The target was the RNA polymerase sigma-70 factor, ECF subfamily, from Bacteroides.

Target sequence: MLPDDYYLVKQMQEHDSQLAFTHLYKKYGRAVYVLCYHYLYSAELAEDALQDIFFKIWDKRHTKDKNTPFRNFLFTIAKNHLLNILKSQHYHENVEDYVNHVIDDSSSDKEIKILKEKRLDDVQQAIRELSPQKRRVVEMKLYHNSTNQEVADKLAISVNTVKSLYTSALHDLRRILALLLFLI

Starting nanobody sequence: EVQLVESGGGLVQPGGSLRLSCAASGFMFMTMTMSWVRQAPGKGLEWVATIMIPGSEKYYVDSVKGRFTISRDNAKKSLYLQMNSLRAEDTAVYYCARLYPFQPDPADLLGIKHRGQGTLVTVSS

This is the structural model for those sequences.
């Protein structure tokens, strides 16, 4: 059984224990790597982000409030680091592009494949949480590659209504996915 | 920028000793599995030894067991290889190597992410 987070953090803070830091890295490192890969779509970038995040954990070890669980401290630093990367690279500015990358992406690595299946599940869950009419519009446009006119014909609504529903649906998807993915 | 700078190579007689050092910078050394690999003249790359984090877990190729000792100093960001009872077949360029994280096989040459320029060890009468 791995040592308790509270004990490890205490050793890291009070004694600058590299051993305690290494145990925390062993416990959480793969999860942080998977999170980084989720947003960056690159093993090389995810490994670099993982290193940078844990460097910040070590650098900021004395600033952690003792009432904050280590997991919260770690993933707050991870989230802020990834957010800064995404701002500089303009990744995920368009929810439609994000969803399409998740649907179309492939990988042979077992751990990355499991993450992609989770992300696909999150996208599918977010689509199911849309109102029925918004969901039908999104499904036709993203899964069936339907044009706005084809959707309008199928649903017996105007093309302008399709465009409005699609725009509103993408906004709703961004909020739902942000709740699932940490961006709030 | 990642830098790995090896030193300590030279000419030594059979049975002699050398200590190789590697100074690391540009990455968080204490989270990285490190290895020594070598390349004999006209030969392919050969794995020599790997040291895990934080430093007690060590692996060696059979031909160097009992003669070579890998070690690390995480505070100084340094990797070492103590080579005793050197043989002519140990003649090679020795490289300090940083591995990709979470590698299941410490001897896997495909797991190397970065290596230095190397330091030449020549064992000759």
């Amino acid at each position: 059984m791995l040592p308790d987070d509270y004990y490890l953090v205490k050793q890291m803070q009070e004694h600058d224990s590299q051993l305690a830091f290494t145990h925390l890295y062993k416990k959480y490192g793969r999860a942080v790597y998977v999170l980084c890969y989720h947003y960056l779509y690159s093993a090389e970038l995810a490994e670099d982000a993982l290193q940078d995040i844990f460097f910040k954990i070590w650098d900021k070890r004395h600033t952690k409030d003792k009432n904050t669980p280590f997991r919260n401290f770690l993933f707050t630093i991870a989230k802020n680091h990834l957010l800064n990367i995404l701002k500089s690279q303009h990744y995920h500015e368009n929810v439609e592009d994000y969803v399409n990358h998740v649907i179309d992406d492939s990988s042979s690595d077992k751990e990355i494949k499991i993450l992609k299946e989770k992300r696909l599940d999150d996208v599918q869950q977010a689509i199911r949480e849309l109102s029925p009419q918004k969901r039908r519009v999104v499904e036709m446009k993203l899964y069936h590659n339907s044009t706005n006119q084809e959707v309008a014909d199928k649903l017996a609504i105007s093309v302008n209504t399709v465009k409005s529903l699609y725009t509103s649906a993408l906004h709703d998807l961004r909020r739902i996915l942000a709740l699932l993915l940490f961006l709030i | 920028e990642v830098q790995l700078v090896e030193s300590g190579g030279g000419l030594v007689q059979p049975g002699g000793s050398l200590r190789l050092s590697c100074a690391a910078s540009g990455f968080m050394f204490m989270t990285m599995t490190m290895s020594w690999v070598r390349q004999a003249p006209g030969k392919g790359l050969e794995w020599v030894a790997t040291i895990m984090i934080p430093g007690s877990e060590k692996y060696y190729v059979d031909s160097v067991k009992g003669r070579f000792t890998i070690s690390r100093d995480n505070a100084k960001k340094s990797l070492y290889l103590q080579m005793n009872s050197l043989r002519a077949e140990d003649t090679a360029v020795y490289y300090c190597a940083r591995l990709y994280p979470f590698q299941p096989d410490p001897a896997d040459l495909l797991g190397i992410k970065h290596r230095g320029q190397g330091t030449l060890v020549t064992v000759s009468s």

All structures and binding effects described here were predicted by computation, not measured.

Introducing T31K, M32N and K113Y into the nanobody (numbered sequentially) gave a large decline in predicted binding. In CDR1, T31 had rested against target F21 and Y25, while M32 made little contact. In CDR3, K113 had formed salt bridges with target E44, E47 and D48. The mutant could not be placed reliably, but it plausibly suffered from adding charge beside aromatic rings and removing it beside acids. The start remained the working design.

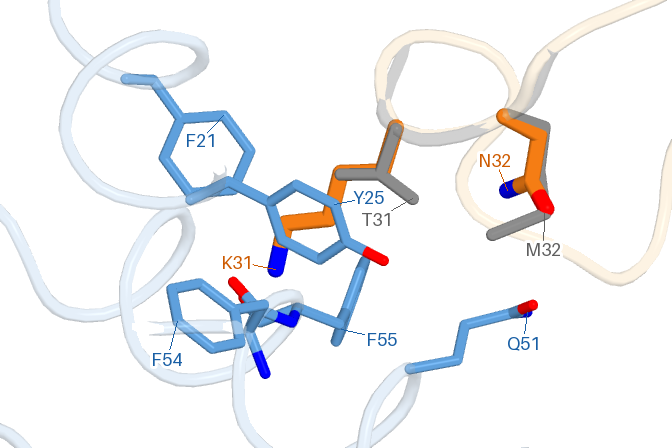
T31K and M32N overlaid on the earlier pose near target F21, Y25 and Q51, with old side chains gray, new ones orange and target residues blue. Here and below, any dashes link polar atoms that lie close in one sampled model; a bond that most other predictions lack is treated as absent in the text.

The consequence of M30T, R98L and F102Y was greatly weakened predicted binding. M30 in CDR1 had contacted target Q18, F21 and W58. In CDR3, R98 had only grazed target Q51, whereas F102 had lain against target G29, R30, Y33 and L50. No dependable pose emerged to explain the loss.

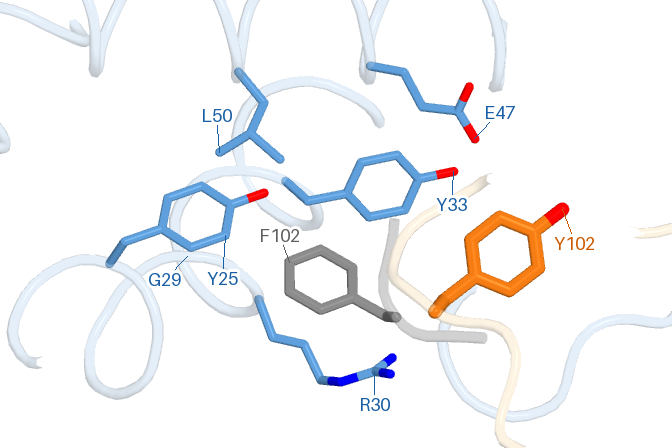
F102Y overlaid on the earlier pose near target G29, R30, Y33 and L50.

With P54K and K113H, predicted binding suffered severely. P54 in CDR2 had packed against target L19 and T22. The new pose was uncertain, but lysine may have suited that surface poorly, and a mostly neutral histidine would be unlikely to maintain the salt bridges of K113.

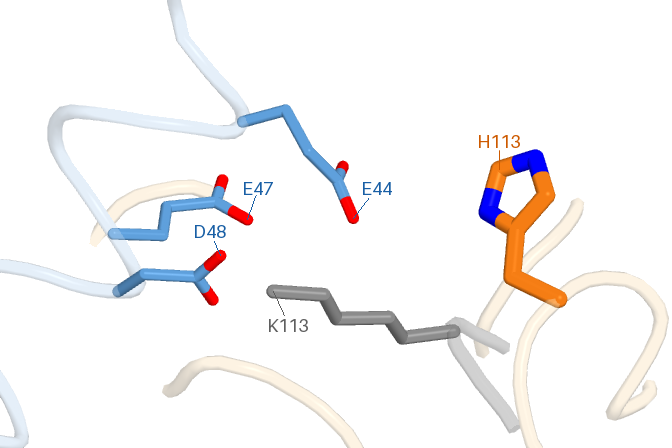
K113H overlaid on the earlier pose near target E44, E47 and D48.

Introducing T31L, F102Y and K113R gave a large improvement in predicted binding. L31 presented a larger nonpolar surface to target F21 and Y25. Y102 hydrogen-bonded to the target backbone at G29 and R30, while R113 did so at E44 and retained the salt bridges to E47 and D48. The individual contributions could not be separated, and all three mutations entered the working design.

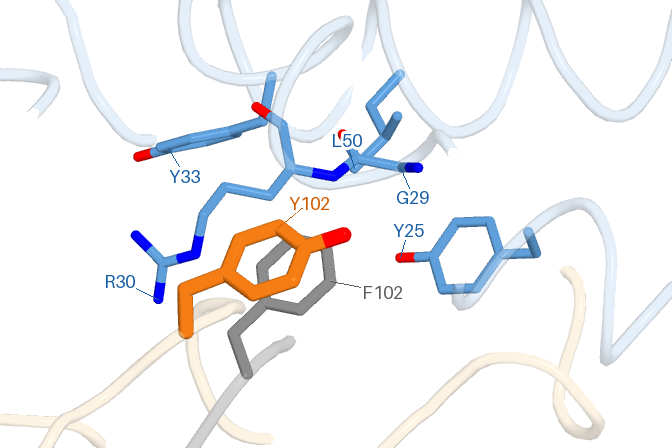
F102Y beside target G29, R30, Y33 and L50.

The consequence of L31W, R98Y and R113G was much weaker computed binding. Both arginines had paired with target E47, and R113 also with target D48, which neither replacement could do. Tryptophan may also have crowded target F21 and Y25, although no reliable pose was available to confirm this.

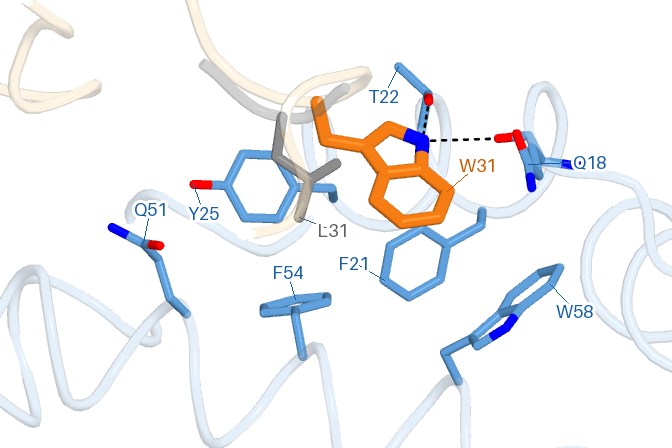
L31W beside target F21, Y25 and F54.

With Y100R and Y102F, predicted binding improved. In CDR3, R100 replaced a hydrogen bond to target E44 with salt bridges to E44 and E47, although binder R98 lost its own bridge. F102 gave up the tyrosine's hydrogen bonds and regained target L50. Positive charge probably suited the acidic patch, and both mutations were carried forward.

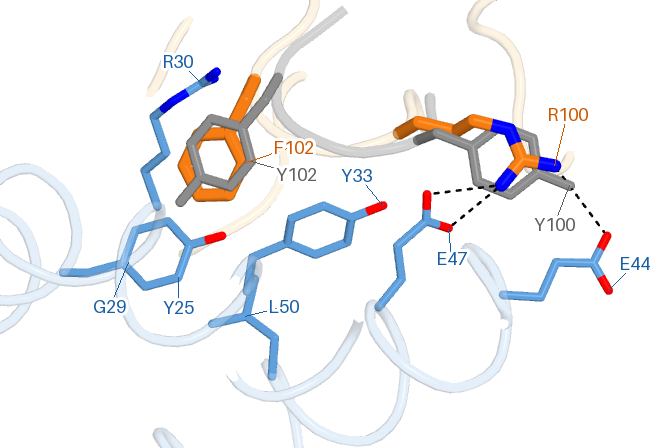
Y102F and Y100R beside target Y33, E44, E47 and L50.

Introducing P54W, P101Y and F102M produced a steep decline in modelled binding. W54 lost target L19 and reached H23 and K26, while neighbouring binder I53 lost its packing and backbone hydrogen bond with target K26. In CDR3, Y101 spread over the surface that F102 had covered, and M102 retained only target R30 and Y33. The added bulk may have disturbed the fit of both loops.

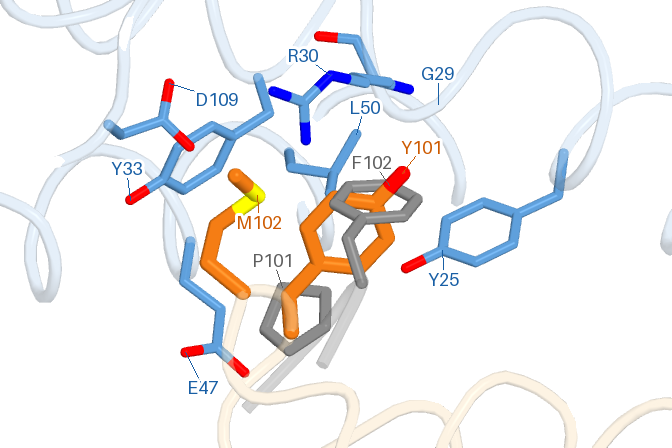
P101Y and F102M beside target Y25, R30, Y33, E47 and L50.

The result of L31W, I53W and R113K was sharply weakened predicted binding. L31 and I53 had both packed against target Y25, where two tryptophans may not have fitted. Lysine kept the charge facing target E47 and D48 but offered fewer hydrogen-bond donors than arginine. Without a trustworthy pose, these explanations remained tentative.

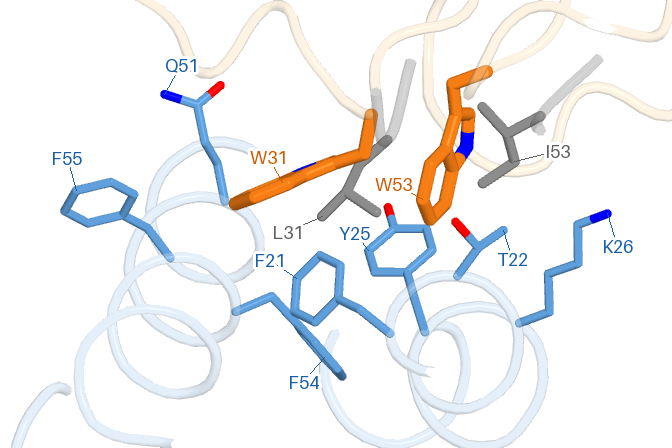
L31W and I53W beside target F21, T22, Y25 and K26.

With M28F and F102L, predicted binding suffered. F28 in CDR1 stayed against target F21, F55 and W58, exchanging Q51 for F54. L102 gained target Y25 but lost Y33, and binder R113 lost its salt bridge to target D48. Removing the ring at position 102 was a plausible cause, though it was not tested alone.

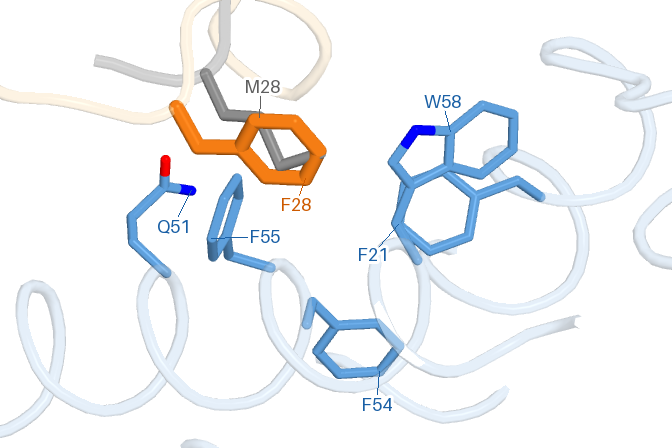
M28F beside target F21, F54, F55 and W58.

Introducing M30E and P54D led to a decline in computed binding. The pose shifted, with E30 losing target F21 and scarcely reaching Q18. D54 formed a salt bridge with target K26, but the proline's packing against target L19 and T22 disappeared, as did the backbone hydrogen bond of binder I53. The new ion pair apparently did not repay those losses.

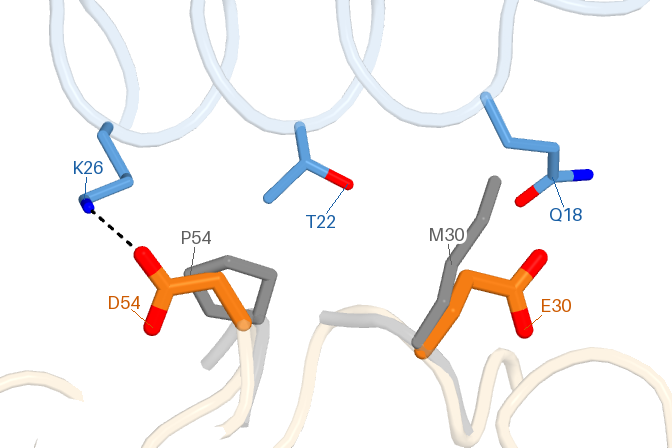
P54D and M30E near target Q18, T22 and K26, with the old binder overlaid on the new pose.

The consequence of M28F, M30L and M52D was strengthened predicted binding. F28 kept the methionine's contacts and added a backbone hydrogen bond to target Q51, while L30 held target Q18 and F21 and also reached T22. In CDR2, where M52 had made no stable contact, D52 paired with target K26, leaving the packing of binder P54 intact. Any of these could have helped, and all three joined the working design.

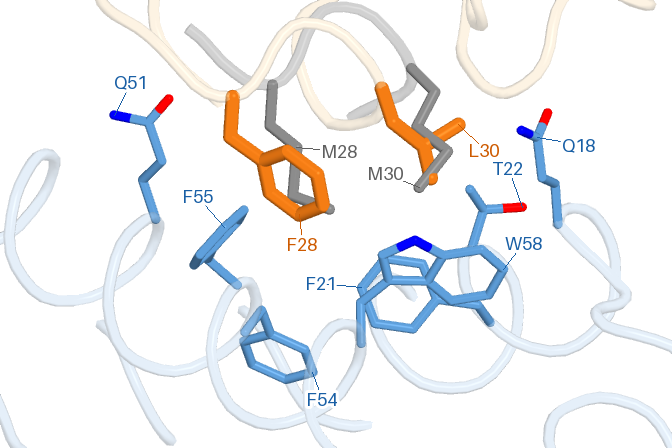
M28F and M30L beside target Q18, F21, T22, Q51, F55 and W58.

With L30K and F102S, modelled binding fell steeply. Lysine put a charge where leucine had met target F21, and serine removed the ring that had spanned target Y25, G29, R30, Y33 and L50. The mutant had no well-defined pose, but lost hydrophobic packing in two loops was a likely explanation.

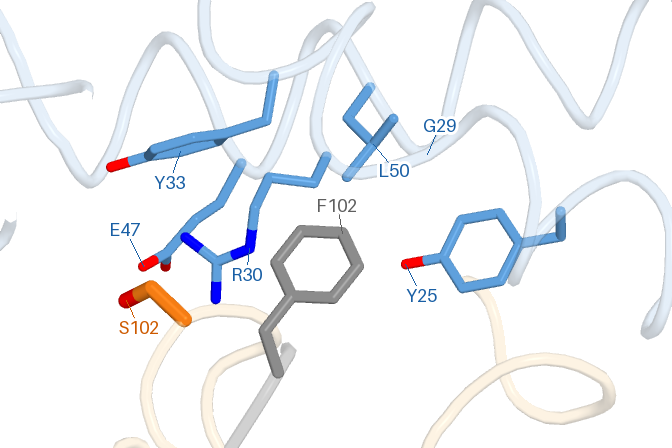
F102S overlaid on the earlier pose near target Y25, R30, Y33 and L50.

Introducing R98Y and P101I brought a large decline in predicted binding. Y98 lost the arginine's marginal contacts with target D48 and Q51. I101 kept the proline's packing against target E47 and L50 and added a backbone hydrogen bond to E47. Elsewhere, binder F28 and F102 stopped packing against target Q51 and Y25, respectively. These modest changes did not explain the size of the decline.

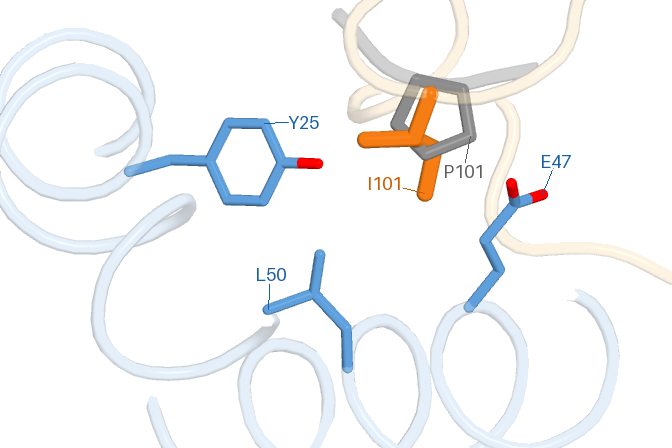
P101I beside target Y25, E47 and L50.

The result of R100Q and R113Y was greatly weakened computed binding. The arginines had together supplied salt bridges to target E47 and D48. Q100 only brushed target E47, and Y113 packed against it without offering a countercharge, suggesting that contact alone was insufficient at this acidic patch.

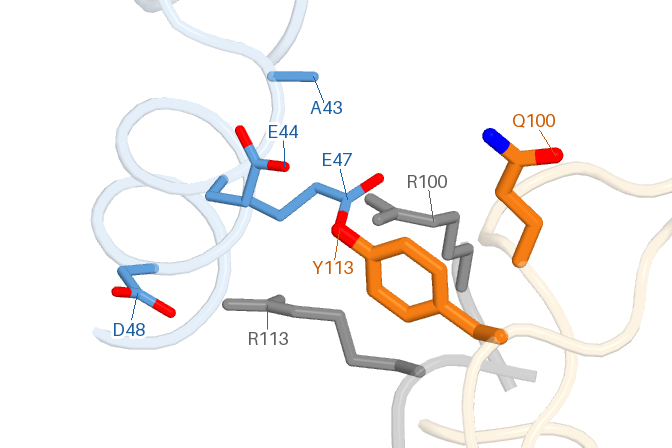
R113Y and R100Q beside target E44, E47 and D48.

With F27L, F28Y and I53H, predicted binding suffered heavily. Position 27 in CDR1 lost only a faint contact with target Q51. Y28 left target F21 and W58 and lay against target Q51, D52 and F55, perhaps because its hydroxyl was poorly tolerated among the aromatic rings. H53 lost target T22 and the backbone hydrogen bond to K26.

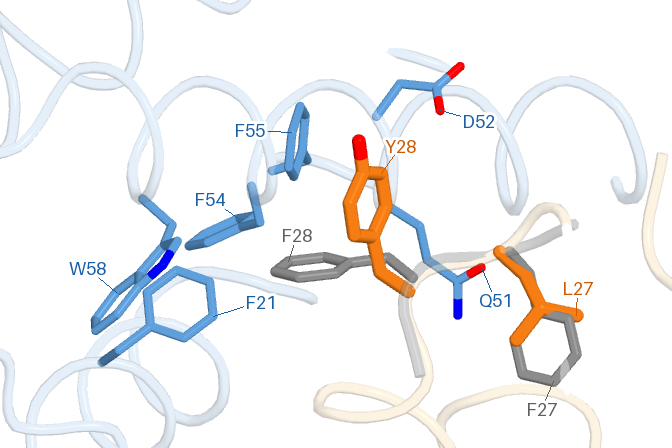
F28Y and F27L beside target F21, Q51, D52, F55 and W58.

Introducing L31S, P54Y and F102Y caused a large drop in predicted binding. L31 had contacted target F21, Y25 and F54, and binder P54 had rested on target L19 and T22. No credible pose was obtained. Because Y102 had appeared in an earlier working design, the small polar serine or the bulky tyrosine at position 54 seemed the likelier cause.

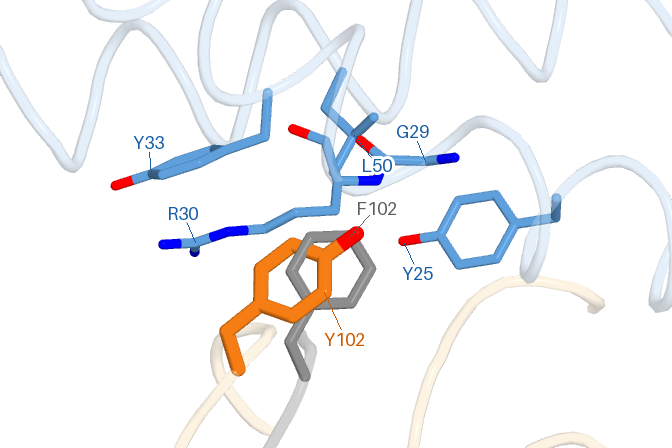
F102Y beside target Y25, G29, R30, Y33 and L50.

The best design overall carried M28F, M30L, T31L, M52D, Y100R and K113R. Its interface was modelled with confidence, and it was predicted to bind far better than the start.

Final sequence: EVQLVESGGGLVQPGGSLRLSCAASGFFFLLMTMSWVRQAPGKGLEWVATIDIPGSEKYYVDSVKGRFTISRDNAKKSLYLQMNSLRAEDTAVYYCARLRPFQPDPADLLGIRHRGQGTLVTVSS

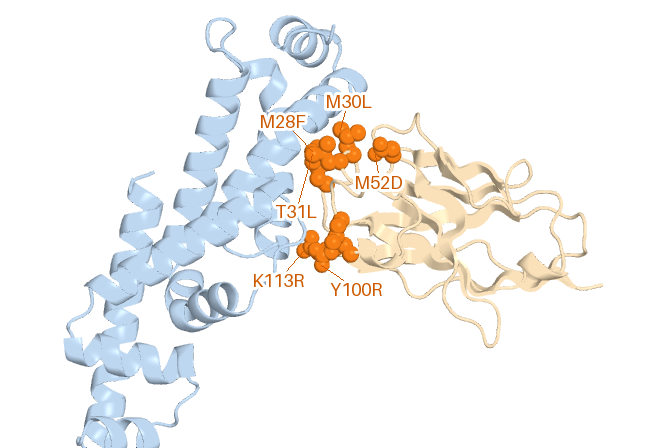
The final complex, with the target pale blue, the binder pale orange and side chains that differ from the start as orange spheres.

Taken together, the predictions favored a binder that covered the target's helices with nonpolar side chains and matched the charges alongside, although no mutation was tested alone. In CDR1, this meant phenylalanine at 28 and leucines at 30 and 31 against the aromatic surface formed by target F21, Y25, F54, F55 and W58. In CDR2, it meant an acid at 52 facing target K26, with compact I53 and P54 around target T22. In CDR3, it meant proline at 101 against target E47 and L50, an aromatic ring at 102 against target G29, R30 and Y33, and arginines at 100 and 113 facing target E44, E47 and D48. The predictions disfavored mutants with charge at 30, 31 or 54, large aromatics at 31, 53, 54 or 101, tyrosine at 28, no ring at 102, or neutral residues in place of the arginines at 98, 100 and 113.